Fitting an antibody to a charged site on a DUF5615 protein

The site on this bacterial DUF5615 domain-containing protein poses a problem of mixed chemistry. Its loops carry both acidic and basic side chains, while its helices present nonpolar residues among polar ones. A binder must cover this surface while compensating each charged group it separates from water. All structures and binding effects described here are computed, and none is an experimental observation.

Target sequence: MTIKFQADNDLNQIIISAVKRRDAAMDFQTAYASGLHGLSDPEVLAIAARDGCILVTHDLKTMPVHFARFLAEQTSSGVILVPQRLSIGEIVDGLSLIWRASSAEKWQNRIAPLPL

Starting antibody Fv: VH: EVQLVESGPALVKPTQTLTLTCSFSGFSLSTDGSELSWIRQPPGKALEWLALIEYYEGEDYITYSSSLKTRLTISKDTSKSQVVLTMTNMDPVDTATYYCARLLPRGSSDGSGFELWGRGTLVTVSS VL: QPVLTQPPSASGTPGQRVTISCSGSSSKFEKWVLSWYQQVPGTAPKLLIYGDNERPSGVPDRFSGSKSATSASLAISGLQSEDEADYYCAANVNRGNEPAVFGGGTKLTVL

Computed backbone of the complex, before any changes:
Amino acid sequence: MTIKFQADNDLNQIIISAVKRRDAAMDFQTAYASGLHGLSDPEVLAIAARDGCILVTHDLKTMPVHFARFLAEQTSSGVILVPQRLSIGEIVDGLSLIWRASSAEKWQNRIAPLPL
Amino acid sequence: EVQLVESGPALVKPTQTLTLTCSFSGFSLSTDGSELSWIRQPPGKALEWLALIEYYEGEDYITYSSSLKTRLTISKDTSKSQVVLTMTNMDPVDTATYYCARLLPRGSSDGSGFELWGRGTLVTVSS
Amino acid sequence: QPVLTQPPSASGTPGQRVTISCSGSSSKFEKWVLSWYQQVPGTAPKLLIYGDNERPSGVPDRFSGSKSATSASLAISGLQSEDEADYYCAANVNRGNEPAVFGGGTKLTVL
């Protein structure tokens, strides 16, 4: 299964551009295109799961708890946590590695921080 | 030794375009992940971040403050070791000390912050 | 509606412990990563705290940071006359969109 990514509201839009520049075939949904503005974390997790997307977020603080609660009742395609300290290049390298070297099935119900 | 030095006019008239230069040494803005920001501070007031330029794989990635983005342009000249900020349509409220600054080196905790600052340059916009 | 709110002033005597607060909206603030800056008048800011509670090299351990869901604090123990300065909190919302949104600042007076 081909990996798809969903950007959380607070993910830097430049990350999406940089990733697609390296790997033009990568499917990366923006928060705007997916209508995520104003939604709660459970709602964002539900949309990512509905679309079969790995959620990519800067929220290391609250998303792990919301993810655990979400899994009690629903299946997720996964979450990648991006620390604020990472450069654009470190993030692009990590996301590109996930996309090239793994499958969507590996990330089901998984949460992990970059760098891998 | 890493250094940042801001330069530009001390005085600008309303409606004019401001051009500021950050001359840097001791590091490169052509190495993946290298970056530099502009930050200003009106006299007696809070700091305000303006713009960031970051290099990755032959491209510069640029972010501007959302409230000022229509007035700002940031660029770099690696042959001169300079970053340039332009700000159009200057107004007396834009009177401030302008700084260039760099974020903490990577590889630490989740957070970051501006560790290296230039001394700043005061720009006065008077009618 | 300010993103970050600080008291405009604080004071203490040498040797005391002083705390400066920083607050914001509970939903967004809880997710953010805080930093703190010291600024002596006429000088550039100096990074004191990043990652909510970590110190850069060269910052004494009498400066400490903490954060809850709705507020953050900078604590200065063993207050010294040299600590008289302005202190700013800043939020690392996300690196490429808003790497720092600054609070209004707190003027600390050492009596």

The prefixes H: and L: mark the binder's heavy and light chains, and unprefixed residues belong to the target. Numbering is sequential along each chain. The starting design serves as the initial running best.

1. H:Gly107→Asp + H:Gly111→Ser + H:Ser112→Tyr scores below the running best. In CDR-H3, the residues replacing the glycines only graze Arg85, as the glycines do. H:Ser112 rests against Arg85, whereas the tyrosine lies against Gln84, and nearby H:Asp110 loses its main-chain hydrogen bond with Arg85. The added bulk may disturb the loop's fit, although no swap can be blamed individually.

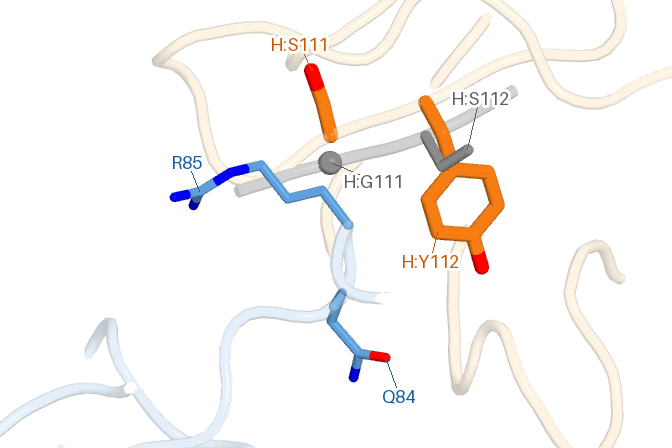
H:Ser112→Tyr and H:Gly111→Ser, with old side chains in gray, new ones in orange, and target residues Gln84 and Arg85 in blue. The close-ups each come from a single predicted structure, whose polar contacts are dashed; the text goes by what most predictions agree on, which may be fewer bonds.

2. H:Gly107→Ser + H:Ser109→Gln + L:Arg95→Gln is predicted to destabilize the complex. H:Ser107 remains marginal to the interface, but the backbone hydrogen bonds from H:Ser109 to Arg85 and from L:Arg95, in CDR-L3, to Gln84 disappear. H:Asp110 also loses its main-chain pairing with Gln84 and Arg85. New contacts of H:Arg106 with Arg85 and L:Asn97 with Gln13 apparently fail to compensate.

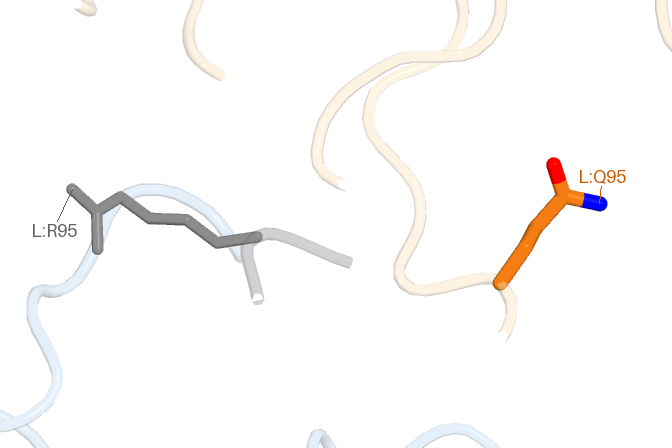
L:Arg95→Gln, with the earlier binder laid onto the new pose and no target residue near enough to draw.

3. L:Lys31→Arg scores about level with the running best and is not kept. The CDR-L1 lysine forms salt bridges with Asp41 and Asp59, and the broader guanidinium group of arginine also reaches Asp10. H:Gly107 gains a backbone hydrogen bond to Arg85, but L:Asn94 and L:Arg95 lose their hydrogen bonds to Asp10 and Gln84, respectively. Gains and losses plausibly cancel.

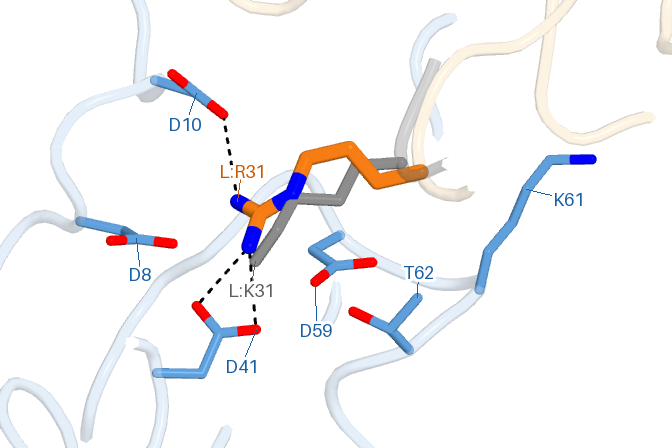
L:Lys31→Arg among target residues Asp8, Asp10, Asp41 and Asp59.

4. With H:Glu57→Ser + H:Ser108→Leu + L:Gly96→Pro, the variant scores below the running best. Serine gives up the salt bridge between H:Glu57, in CDR-H2, and Arg22, while leucine preserves the backbone hydrogen bond to Arg85. Proline settles against Asn12, but its neighbours L:Asn94 and L:Arg95 lose their hydrogen bonds to Asp10 and Gln84. Either the missing charge pair or a stiffer CDR-L3 could be responsible.

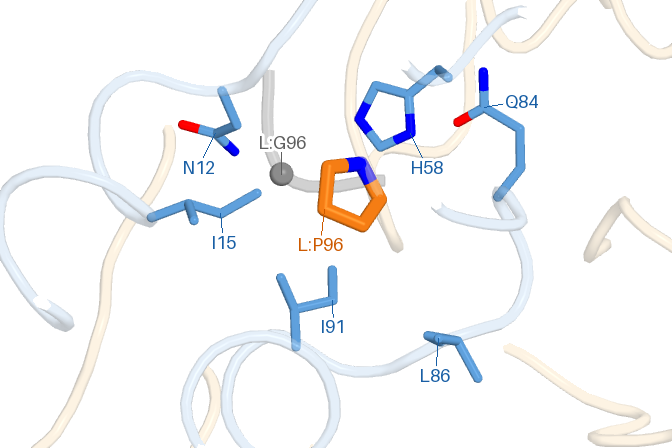
L:Gly96→Pro near target residues Asn12, Ile15 and Gln84, with the earlier binder laid onto the new pose.

5. H:Asp110→Glu leaves predicted stability essentially unchanged, and the aspartate stays. The longer side chain trades contact with Pro83 for packing and a salt bridge with Lys61, while main-chain pairing with Gln84 and Arg85 survives. The hydrogen bonds from L:Asn94 and L:Arg95 are again lost, which may offset the new charge pair.

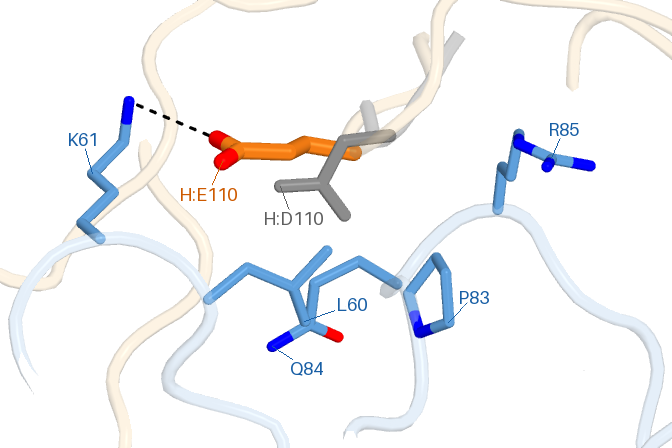
H:Asp110→Glu beside target residues Leu60, Lys61, Pro83, Gln84 and Arg85.

6. H:Tyr56→Lys + H:Tyr61→Phe + H:Arg106→Lys scores far below the running best. Beforehand, H:Tyr56 hydrogen-bonds to Arg22 and Asp93 and covers Gly89, H:Tyr61 touches Ala18, and H:Arg106 lies against Glu90. The variant cannot be placed reliably on the target, so its contacts are unknown. Exchanging an aromatic ring for a positive charge near Arg22 is one possible cause.

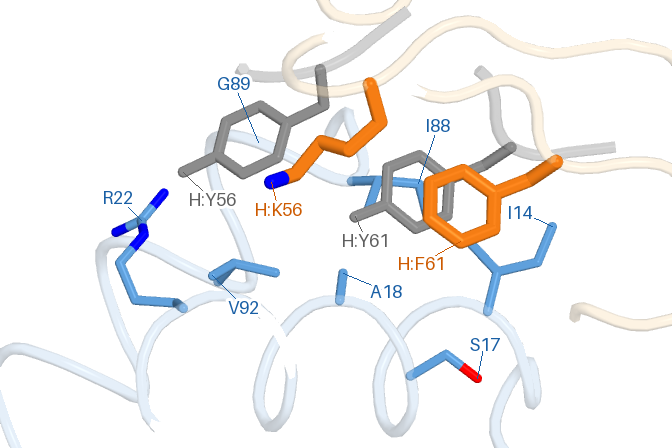
H:Tyr56→Lys and H:Tyr61→Phe with target residues Ile14, Ala18, Arg22, Ile88 and Gly89.

7. Taken alone, H:Arg106→Lys scores about the same as the running best and is not adopted. This CDR-H3 lysine keeps the contact with Glu90 and adds a salt bridge to it, perhaps one too exposed to water to contribute much. Its tolerance here suggests that the loss in variant 6 involves one or both tyrosine swaps.

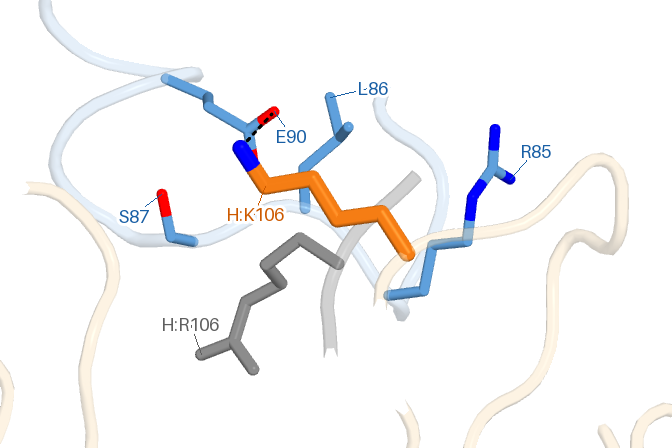
H:Arg106→Lys beside target residues Arg85, Leu86, Ser87 and Glu90.

8. H:Asp110→Phe + H:Gly111→Gln + L:Lys31→His is predicted to destabilize the complex severely. No dependable binding arrangement emerges. The heavy-chain swaps add bulk where CDR-H3 meets Gln84 and Arg85, and histidine, mostly uncharged at neutral pH, replaces the lysine paired with Asp41 and Asp59. Either disturbance could matter, and this variant does not separate them.

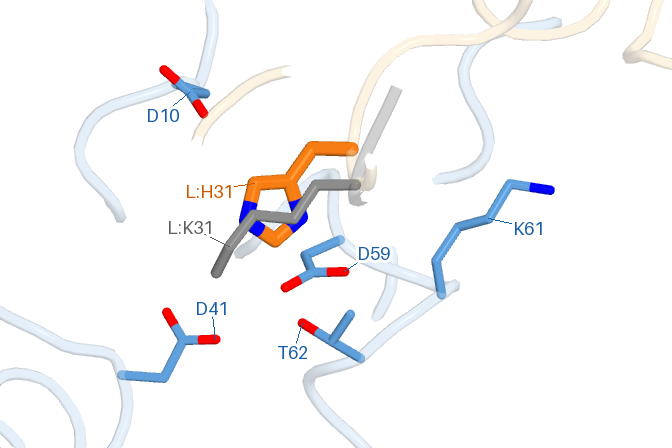
L:Lys31→His near target residues Asp10, Asp41 and Asp59, with the variant laid onto the earlier design's pose.

9. The single swap L:Lys31→Tyr scores far below the running best. The binder's placement again becomes uncertain, this time through one residue alone. Tyrosine can donate a hydrogen bond but cannot reproduce the salt bridges to Asp41 and Asp59, which suggests that this acidic patch needs a positive partner.

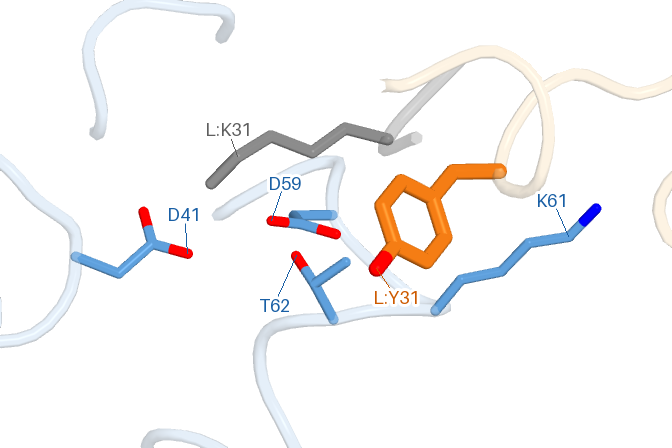
L:Lys31→Tyr with target residues Asp41, Asp59, Lys61 and Thr62.

10. L:Val33→Trp is predicted to stabilize the complex greatly and becomes the running best. At this framework position valine scarcely reaches Lys61 and Gln84, whereas tryptophan lies against Lys61, a lysine's long chain being a natural partner for an indole ring. The binder also shifts. H:Glu54 meets Ile14, H:Tyr56 leaves Gly89 and Asp93 for Ile14 and Ala18, and H:Glu57 exchanges Arg22 for Arg21. The benefit may come from both local packing and this new nonpolar contact across the interface.

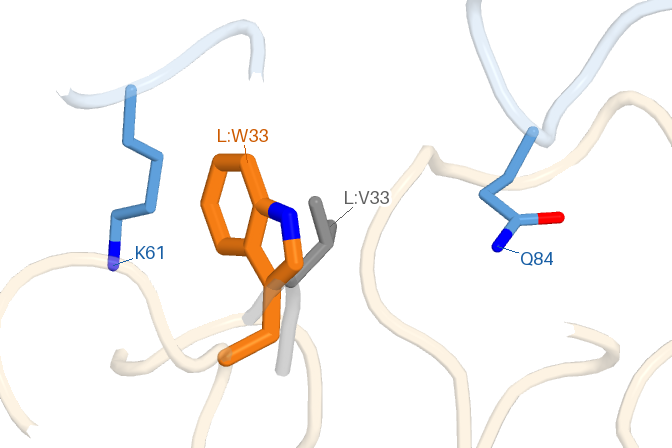
L:Val33→Trp beside target residues Lys61 and Gln84.

11. H:Glu57→Asp + L:Lys31→Arg + L:Pro99→Glu scores above the running best, and all three swaps are carried forward. H:Asp57 keeps the salt bridge with Arg21 and adds a backbone hydrogen bond to it. L:Arg31 extends the pairing with Asp41 and Asp59 to Asp8 and Asp10, while L:Glu99, like the proline, makes no lasting contact. Nearby, L:Lys28 bonds to the backbone of Leu39 and L:Asn97 packs against Asp10. The arginine network is an attractive explanation, but it is not isolated here, and the same swap is neutral in variant 3.

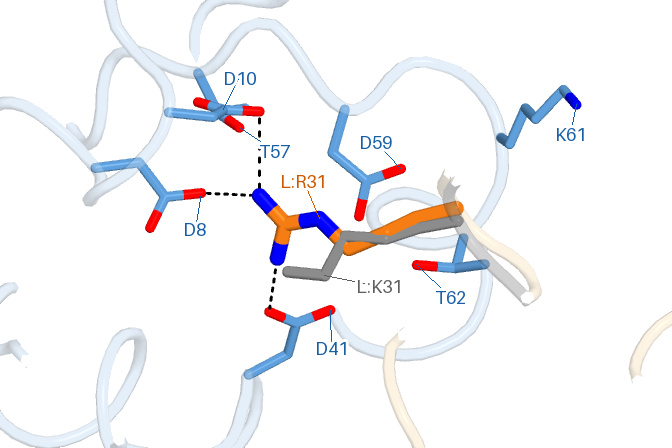
L:Lys31→Arg with target residues Asp8, Asp10, Asp41, Asp59 and Thr62.

12. For L:Arg31→Phe, the prediction is a large destabilization. The ring contacts Lys61 and Thr62 but forfeits every salt bridge the arginine makes. The binder shifts, and H:Tyr56 slides from Ile14 and Ala18 back to Gly89. As with tyrosine in variant 9, an aromatic ring appears to be no substitute for positive charge.

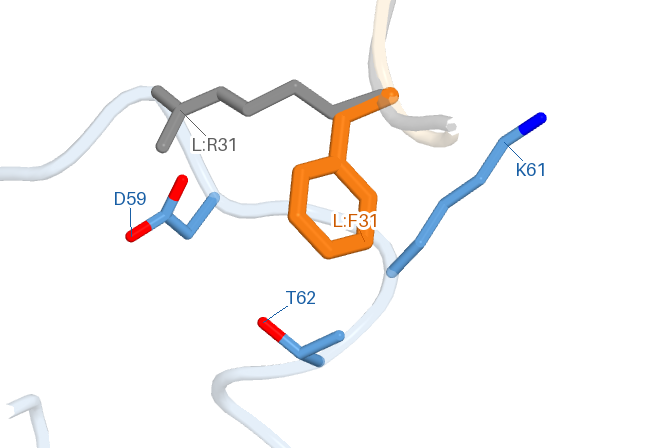
L:Arg31→Phe near target residues Asp59, Lys61 and Thr62, with the earlier binder laid onto the new pose.

13. H:Gly107→Ala scores on a par with the running best, which keeps its glycine. In the current pose the glycine shares a main-chain hydrogen bond with Arg85, whereas alanine only brushes that residue. A methyl group therefore seems tolerable, and this particular bond may contribute little.

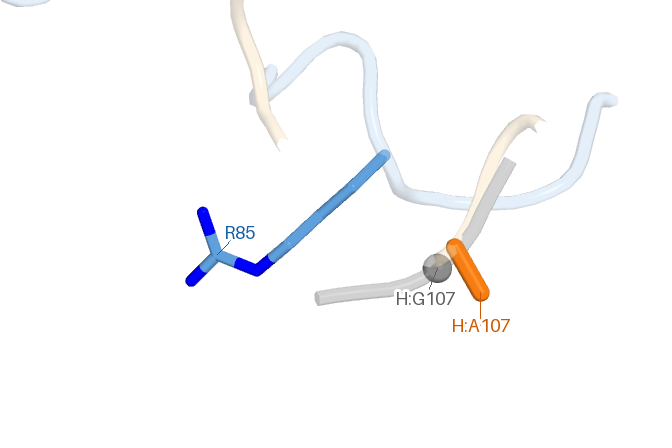
H:Gly107→Ala beside target residue Arg85.

14. H:Glu115→Asp + L:Arg31→Lys + L:Asn97→Asp is predicted to destabilize the complex strongly. Neither H:Glu115 nor its replacement holds a contact with the target. Lysine retains Asp41 and Asp59 but loses Asp8 and Asp10, and L:Asp97 sets a negative charge against Asp10 while losing the main-chain bond to it. H:Tyr56 also leaves Ile14. Poorer charge balance around Asp10 is a reasonable inference, though the share of each swap is unresolved.

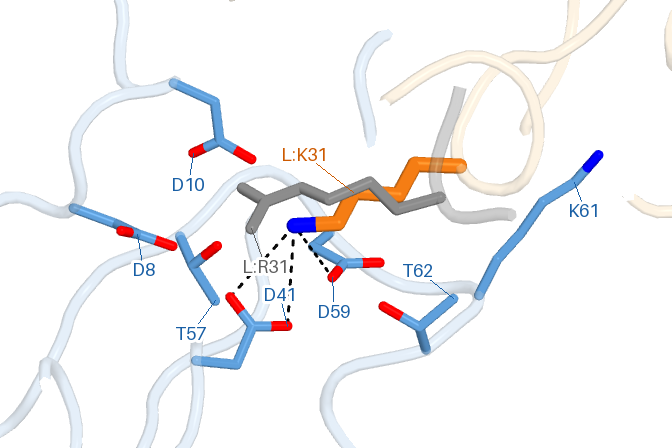
L:Arg31→Lys among target residues Asp8, Asp10, Asp41 and Asp59.

15. H:Gly107→Trp scores far below the running best. The indole leans on Arg85, but the main-chain bond to that residue is lost, as are the hydrogen bonds from H:Arg106 to Leu86 and L:Lys28 to Leu39 and the contact of H:Tyr61 with Gln13. Because alanine loses the Arg85 bond without apparent cost, wider disruption by the bulky ring is the likelier cause.

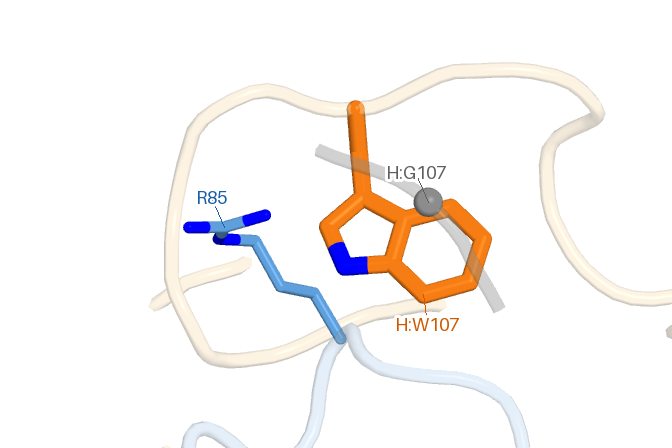
H:Gly107→Trp beside target residue Arg85.

16. Together, H:Tyr56→Phe + L:Asp52→Lys + L:Glu98→Tyr are predicted to destabilize the complex greatly. The charge reversal in CDR-L2 removes the salt bridge with Lys61. The binder moves, and H:Phe56 meets Gly89, Glu90 and Asp93 instead of the nonpolar Ile14, Ala18 and Ile88. L:Tyr98 removes a like charge beside Asp10 but hardly touches it, and any relief seems outweighed by the other changes.

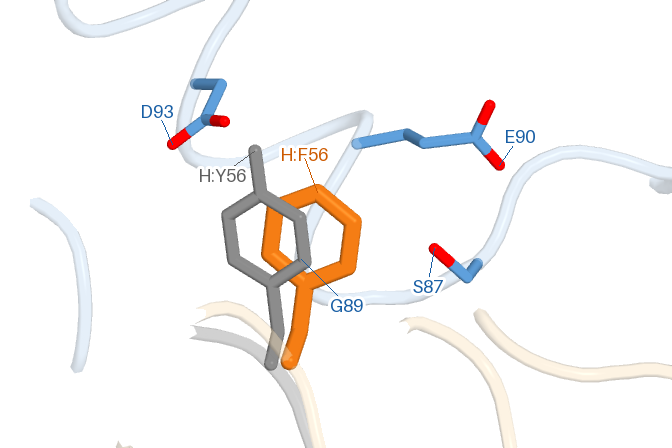
H:Tyr56→Phe near target residues Ser87, Gly89, Glu90 and Asp93, with the earlier binder laid onto the new pose.

17. H:Tyr56→Phe + H:Asp57→Asn + L:Asn97→Asp scores far below the running best. Phenylalanine keeps Ala18 and Ile88 but trades Ile14 for Gly89 and Val92. Neutral H:Asn57 retains the backbone hydrogen bond to Arg21 without the salt bridge, and L:Asp97 leaves Asp10 for Gln13, possibly through repulsion. H:Tyr61 and H:Ile62 also lose contact with Gln13. Each swap removes an interaction, so none can be singled out.

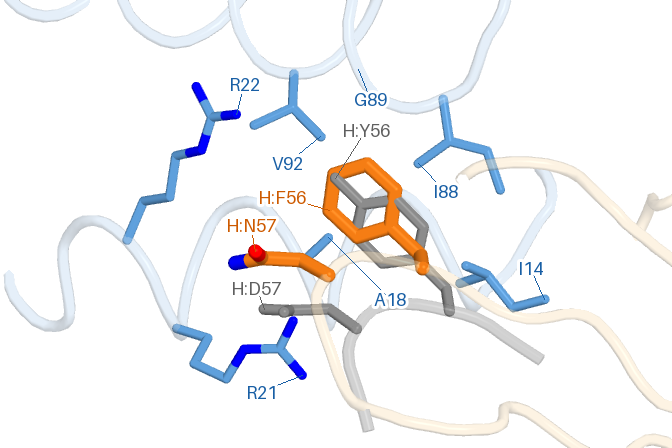
H:Tyr56→Phe and H:Asp57→Asn with target residues Ile14, Ala18, Arg21, Ile88, Gly89 and Val92.

The best design overall is variant 11, which differs from the start by H:Glu57→Asp + L:Lys31→Arg + L:Val33→Trp + L:Pro99→Glu. It scores far above the starting design, and its interface is predicted with confidence.

Final sequence: VH: EVQLVESGPALVKPTQTLTLTCSFSGFSLSTDGSELSWIRQPPGKALEWLALIEYYDGEDYITYSSSLKTRLTISKDTSKSQVVLTMTNMDPVDTATYYCARLLPRGSSDGSGFELWGRGTLVTVSS VL: QPVLTQPPSASGTPGQRVTISCSGSSSKFERWWLSWYQQVPGTAPKLLIYGDNERPSGVPDRFSGSKSATSASLAISGLQSEDEADYYCAANVNRGNEEAVFGGGTKLTVL

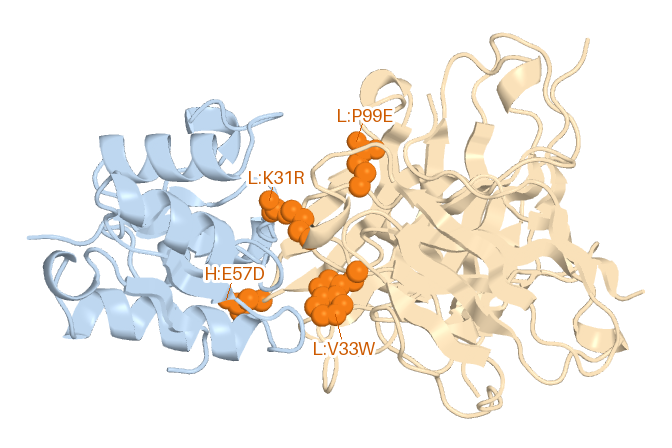
The final complex, with the target in pale blue, the binder in pale orange, and side chains that differ from the start as orange spheres.

The predictions favor, most clearly, a positive side chain facing the cluster of Asp8, Asp10, Asp41 and Asp59. L:Arg31 spans it in the final pose, lysine does about as well in the starting pose, and aromatic replacements fare very poorly. They also favor a large aromatic residue, L:Trp33, against Lys61, with acidic L:Asp52 answering that lysine's charge.

On the heavy chain, the favored arrangement places H:Tyr56 on Ile14, Ala18 and Ile88, H:Tyr61 along Gln13, Ile14 and Ser17, and acidic H:Asp57 beside Arg21, although these preferences rest on combined swaps. CDR-H3 follows the target's backbone around Arg85, accepting alanine for H:Gly107 and, in the starting pose, glutamate for H:Asp110. The predictions argue against bulk in place of H:Gly107 and against removing the positive charge of L:Arg31. More tentatively, they disfavor replacing H:Tyr56, reversing the charge of L:Asp52, or putting an acid where neutral L:Asn97 meets Asp10.